The target is the head-tail adaptor protein from Hyphomicrobiales.

Target sequence: MTSILEGELAQTIADALTDADIPYDVTITRTVPGEPDPETPWIPGEPVVTNYACQGFTETFEADYISGGLVQANDLKVVILAPTLEITPSLTDTVTVRGQTYTIIRVMPDPALATIALQVRS

Starting minibinder: SSLRERVMAAIAKFVSLIMMLRRMIAELEKLDKDYKQNKSDIEEVIELLKSLIRIAESKLRSFPEPPAEVEEFIAEQRRKIQ

Predicted complex (target, then binder):
Amino acid sequence: MTSILEGELAQTIADALTDADIPYDVTITRTVPGEPDPETPWIPGEPVVTNYACQGFTETFEADYISGGLVQANDLKVVILAPTLEITPSLTDTVTVRGQTYTIIRVMPDPALATIALQVRS
Amino acid sequence: SSLRERVMAAIAKFVSLIMMLRRMIAELEKLDKDYKQNKSDIEEVIELLKSLIRIAESKLRSFPEPPAEVEEFIAEQRRKIQ
């Protein structure tokens, strides 16, 4: 897709926000089963934990965003600059930002892939 | 340089960010108008850009002793959104 919604807009937004010092360090932590020993393939390998660094910031959810019943009053929105993260977060990943670790409730990428908004809960 | 010079430099960066985001909105609005409909994605990106502008405006207001021009700039940008 060569539309204005492709990566040029996303990278421009990420660069401009970074130049203004708006984002800060965010880490997405992923845990997956390791490869099994070939001699005992029915036993999962030791879990592999990988940390993925990116840039983002936090916001509170707006009040009218609660209308579906899926957002609790203390949920936090973590807005990730999509070009700064090499993976797509999943609901089994965790997010660490400003020294706090959260579980991911919902992943909401925007159509231009400029940001990935995460609804997170501690 | 002094603390004041660093604050004014940071303010200039946020002003530049806001102006760039508004240019992006204007370009997307022209595209949306030209295509008439089927543009919910474009409209969603416009709302994202507006939310980023609000964040930058909040940062501008949070500087200690901001120049009076900061509020004038924010008010002028809001008039242009009509």

All structures and effects described here are computed predictions, and none has been confirmed by experiment.

What does A26E, in the binder's first helix, do to the starting design, our initial reference?

Result: No real change is expected. Neither alanine nor glutamate keeps a steady contact with the target, so the new charge probably has nothing to act on. A26 stays.

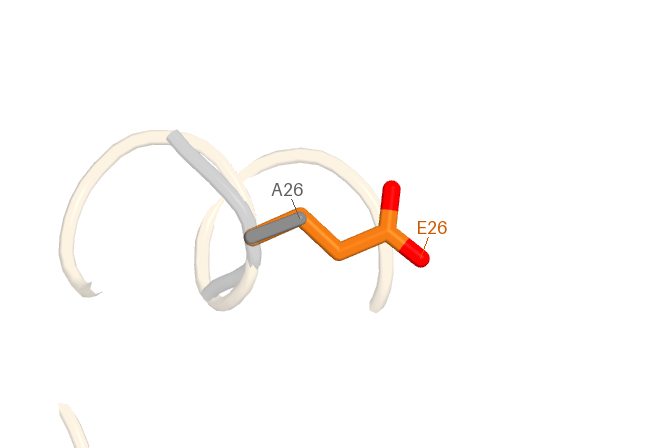
A26E, with no target residue near enough to draw; close-ups show the old side chain in gray, the new one in orange and target residues in blue. Only one of the repeated predictions is pictured each time, with dashes for its possible hydrogen bonds; the text follows the consensus of the predictions, so the two can differ.

Does it matter if K59R exchanges one positive side chain for another in the second helix?

Result: The mutation is predicted to be neutral. Arginine rests against target I22, where lysine had no steady partner, but binder L28 loses its contact with target I4. Gain and loss may cancel, and K59 stays.

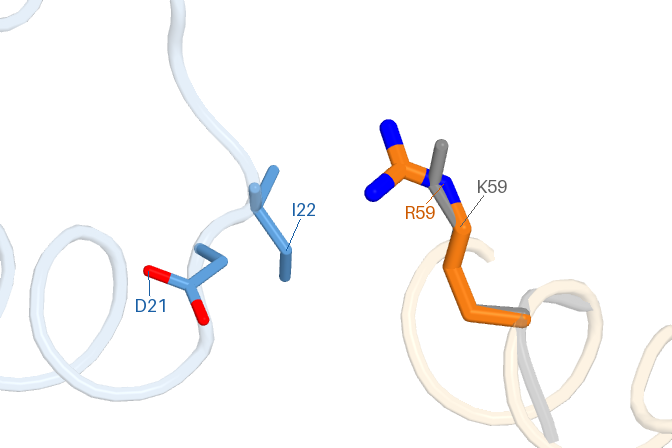
K59R beside target D21 and I22.

What follows when P66L replaces a proline in a binder loop?

Result: This is expected to help. Neither residue touches the target steadily, so the contacts do not explain the gain, though removing proline's backbone constraint might let the loop settle differently. The variant becomes the reference.

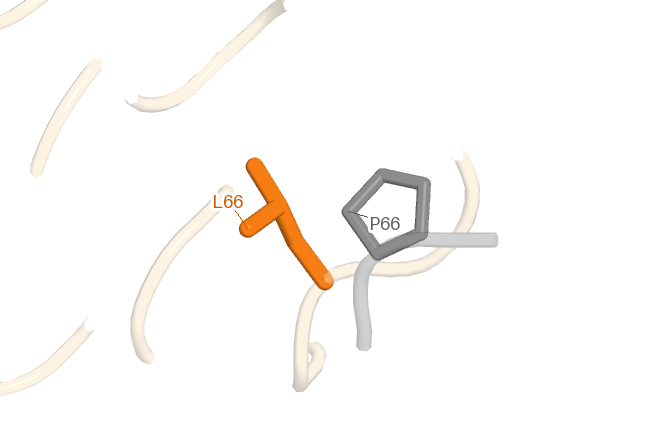
P66L, with no target residue close enough to show.

How does the second helix respond to the aromatic side chain of L52Y?

Result: Tyrosine is expected to hurt. Leucine lay against target L17, a hydrophobic pairing, whereas the variant cannot be placed on the target with confidence. Tyrosine's polar hydroxyl may be hard to accommodate against this greasy surface. L52 is retained.

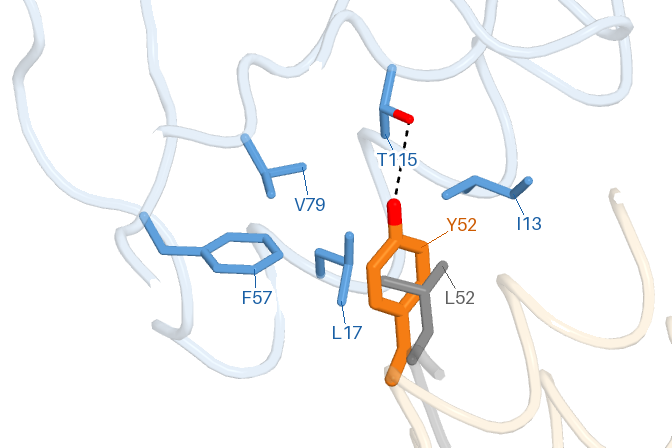
L52Y among target I13, L17, F57, V79 and T115.

And L48I, which swaps leucine for its isomer one turn earlier?

Result: The swap is expected to hurt. Leucine fitted against target D110 and T115, and with isoleucine the modelled docking becomes uncertain. Isoleucine branches closer to the backbone and is less comfortable in a helix, so shape may matter here as well as hydrophobicity. L48 remains.

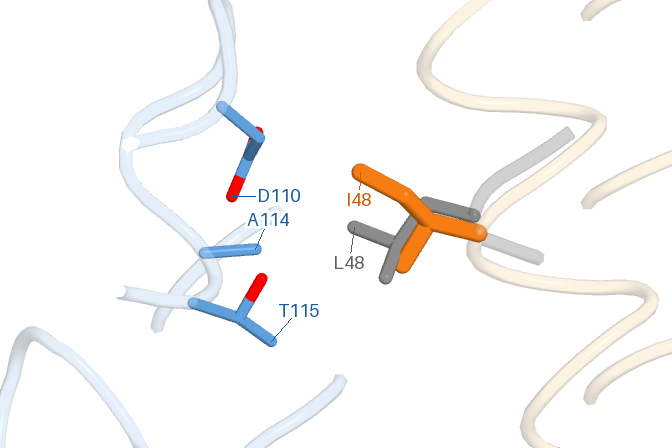
L48I near target D110, A114 and T115.

What comes of K80R in the third helix?

Result: The prediction hardly moves. The positive charge is preserved and neither side chain engages the target steadily, so the reference keeps K80.

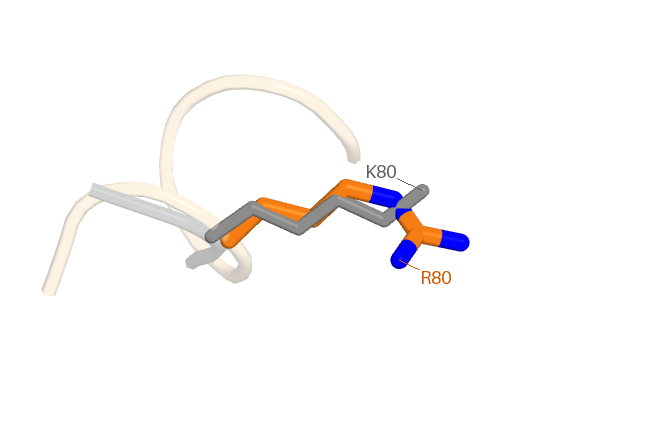
K80R, with no target residue within drawing range.

What happens when E44Q removes a negative charge from the second helix?

Result: It is expected to make little difference. Glutamine leans on target P111 just as glutamate did, which suggests that this contact depends on the side chain's length more than its charge. E44 stays.

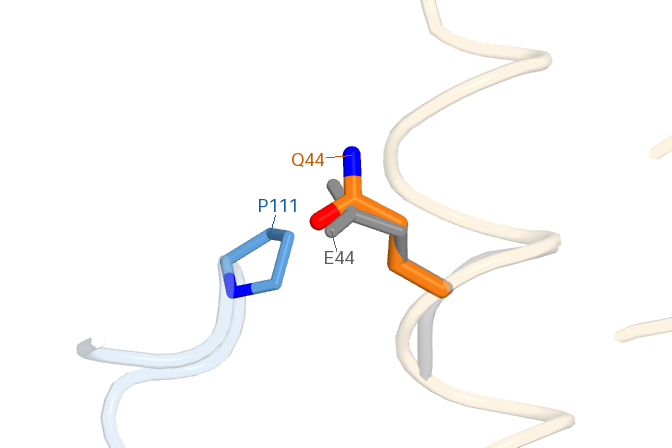
E44Q next to target P111.

How does I55E fare, putting a negative charge into the same helix?

Result: It is expected to hurt badly. Isoleucine sat against target F57 and E59, while the glutamate variant has no reliable predicted placement. A likely cause is repulsion from target E59, which carries the same charge. I55 is kept.

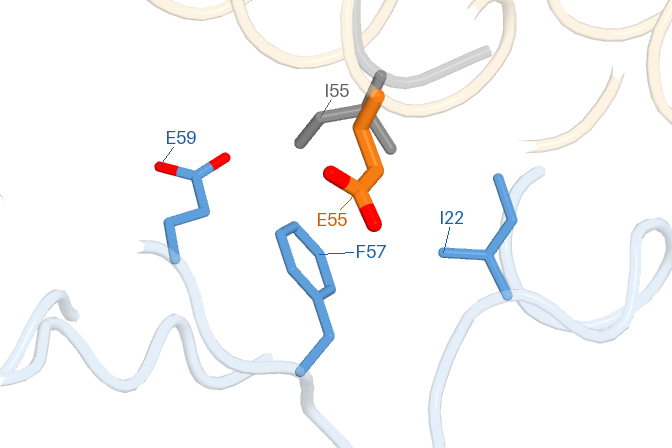
I55E with target I22, F57 and E59.

What about L31S, a small polar residue in the loop after the first helix?

Result: Serine is expected to help greatly, and this variant becomes the reference. Leucine pressed against target I4, which serine only grazes. Meanwhile binder I42 gains contact with target L5, and binder M24 leaves target L9. Less bulk in the loop may let the second helix settle against the target's N-terminal helix.

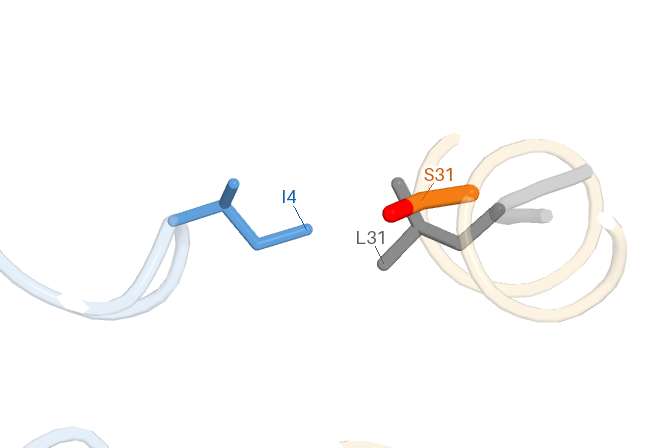
L31S beside target I4.

Does I42Q, in the second helix, change the picture?

Result: The mutation is expected to hurt. Isoleucine met target L5, but glutamine holds no steady contact, and the return of binder M24 to target L9 does not compensate. Target L5 appears to favor a hydrophobic partner, so I42 stays.

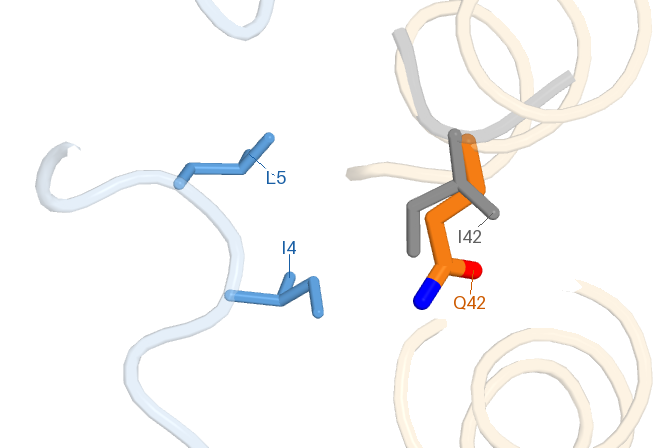
I42Q near target I4 and L5.

What does proline do at position 48, in L48P?

Result: It is expected to hurt. The binder docks differently, with proline against target L113 in place of leucine's contacts with target D110 and T115. Proline lacks the backbone NH that a helix uses for hydrogen bonding and may distort this one. As with isoleucine, leucine seems the better fit and is retained.

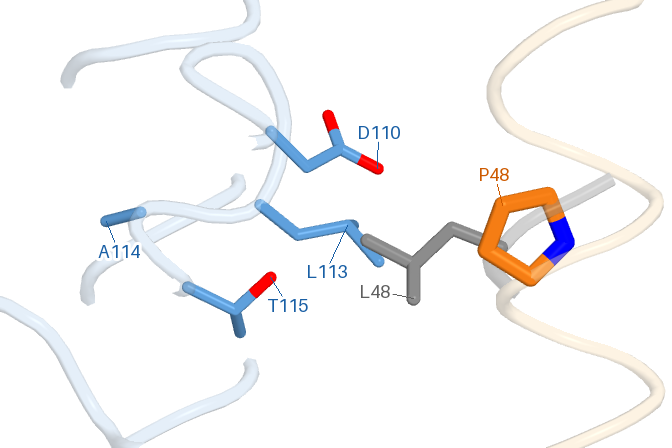
L48P with target D110, L113, A114 and T115.

How does S31M, a long and flexible side chain in the loop, compare?

Result: Methionine is expected to hurt severely. It restores full contact with target I4, which serine merely brushed. Both leucine and methionine make this contact and both fare far worse than serine, suggesting that bulk here obstructs a better overall fit. S31 stays.

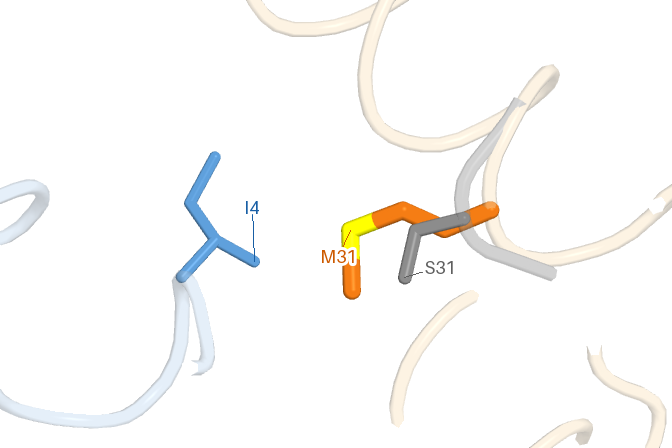
S31M alongside target I4.

What is the effect of A26D, a shorter acid in the first helix?

Result: No appreciable effect is expected. Like alanine and glutamate, aspartate finds no lasting partner on the target. The position seems tolerant, and A26 remains.

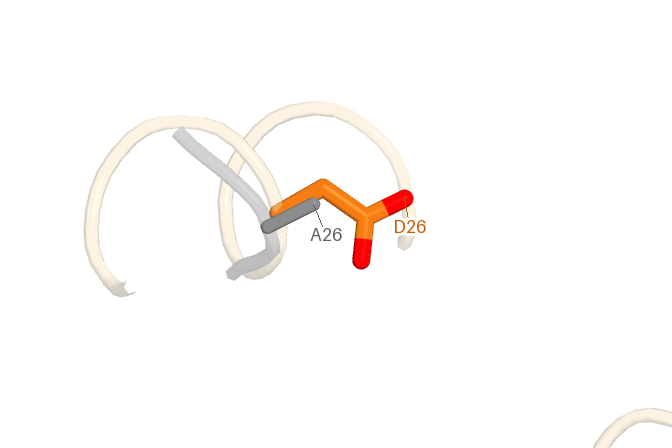
A26D, with no target residue near enough to appear.

What if position 55 takes a positive charge, through I55K?

Result: The variant is predicted to perform about as well as the reference. Lysine keeps isoleucine's contact with target F57, reaches target I22 and forms a salt bridge with target E59. Elsewhere, binder M24 regains target L9, while binder K13 loses a hydrogen bond to the backbone of target D19. Lysine's carbon chain can plausibly stand in for isoleucine, and its charge suits E59 as glutamate's does not. With no net gain, I55 stays.

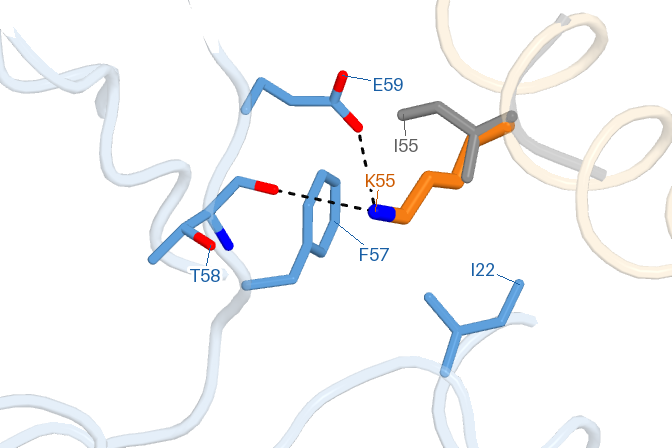
I55K among target I22, F57, T58 and E59.

And R54H, one residue earlier?

Result: Histidine is expected neither to help nor to hurt. Neither it nor arginine contacts the target steadily, a reminder that neighbors in a helix point in different directions. R54 is kept.

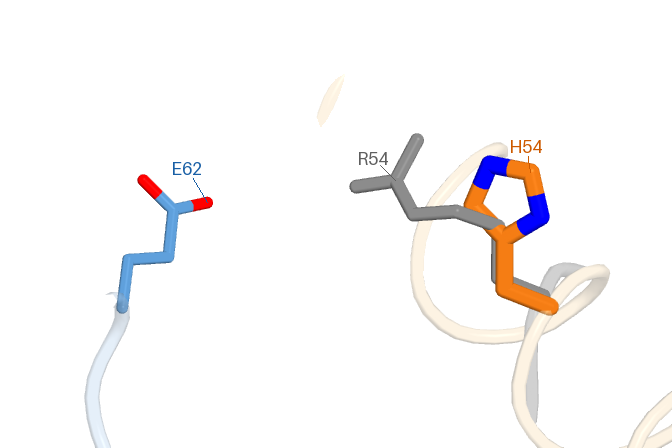
R54H near target E62.

What does Q77N do by shortening an amide side chain in the third helix?

Result: It is expected to help substantially, and the variant becomes the reference. Neither amide has a steady target contact, yet the binder shifts on the target. Binder R6 now lies against target D19 and hydrogen-bonds to its backbone, a bond that binder K13 gives up. Binder V7 takes over target A20 from binder K13 and F14. The new alignment of the first helix may underlie the gain, but the contacts do not show how asparagine brings it about.

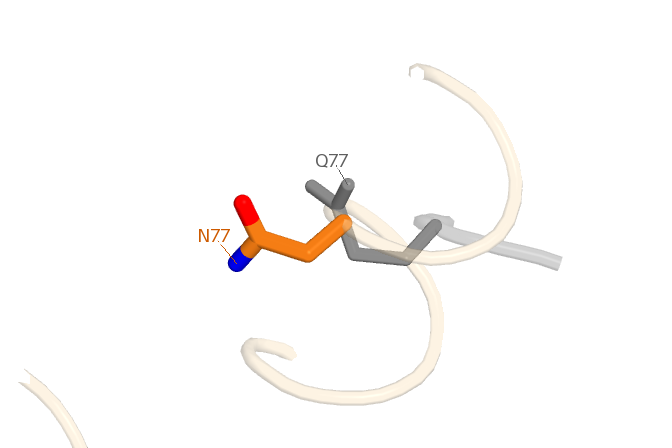
Q77N, with no target residue close enough to draw.

How does phenylalanine fare in the second helix, as L52F?

Result: The expected effect is negligible. Phenylalanine keeps leucine's contacts with target L17 and F57 and adds target I13 and T115, while binder L48 loses T115. A ring can evidently fit, which points to the hydroxyl as tyrosine's problem, although tyrosine was tried on an earlier reference. L52 stays.

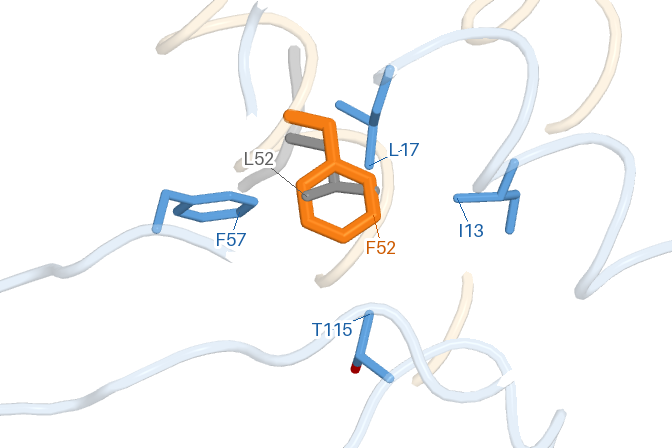
L52F among target I13, L17, F57 and T115.

The best design carries P66L, L31S and Q77N. It is predicted to bind far better than the start, with a confidently modelled interface.

Final sequence: SSLRERVMAAIAKFVSLIMMLRRMIAELEKSDKDYKQNKSDIEEVIELLKSLIRIAESKLRSFPELPAEVEEFIAENRRKIQ

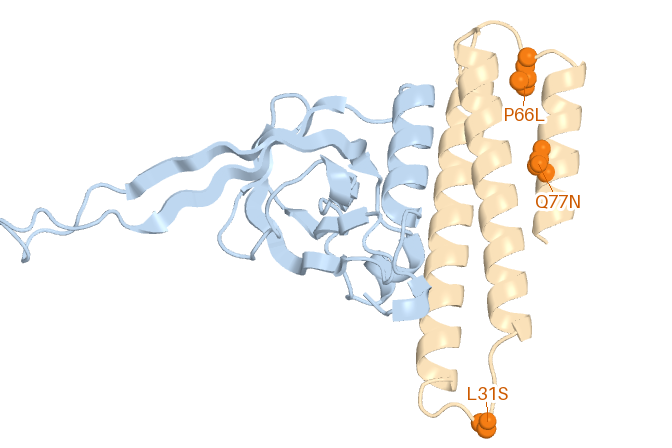
The whole final complex, with the target in pale blue, the binder in pale orange and the side chains that differ from the start as orange spheres.

The predictions favor a mostly hydrophobic face along the target's N-terminal helices. From the binder's first helix, V7, A10, F14, L17 and M24 cover target A20, A16, L17, I13, L9 and I4. From the second, I42 meets target I4 and L5, L49 meets I13, and L52 meets L17 and F57. Position 42 does better with isoleucine than glutamine, and position 52 takes leucine or phenylalanine better than tyrosine.

At the target's loop around P111, binder D41, E44 and V45 make contact, and position 44 accepts an acid or an amide. Position 48, against target D110 and T115, prefers leucine to isoleucine or proline. Position 55, facing target F57 and E59, accepts isoleucine or lysine, and glutamate is best avoided there. Polar contacts complete the modelled interface: binder R6 hydrogen-bonds to the backbone of target D19, and binder K59 bonds to the backbones of target A20 and D21 and forms a salt bridge with D21.

The predictions also favor a small serine over a bulky hydrophobic residue at binder position 31, beside target I4. Away from the interface they favor L66 and N77, while the substitutions tried at 26, 54 and 80 make little difference. For this target, added contacts alone do not bring a predicted gain, and the fit of the whole binder appears to count for more.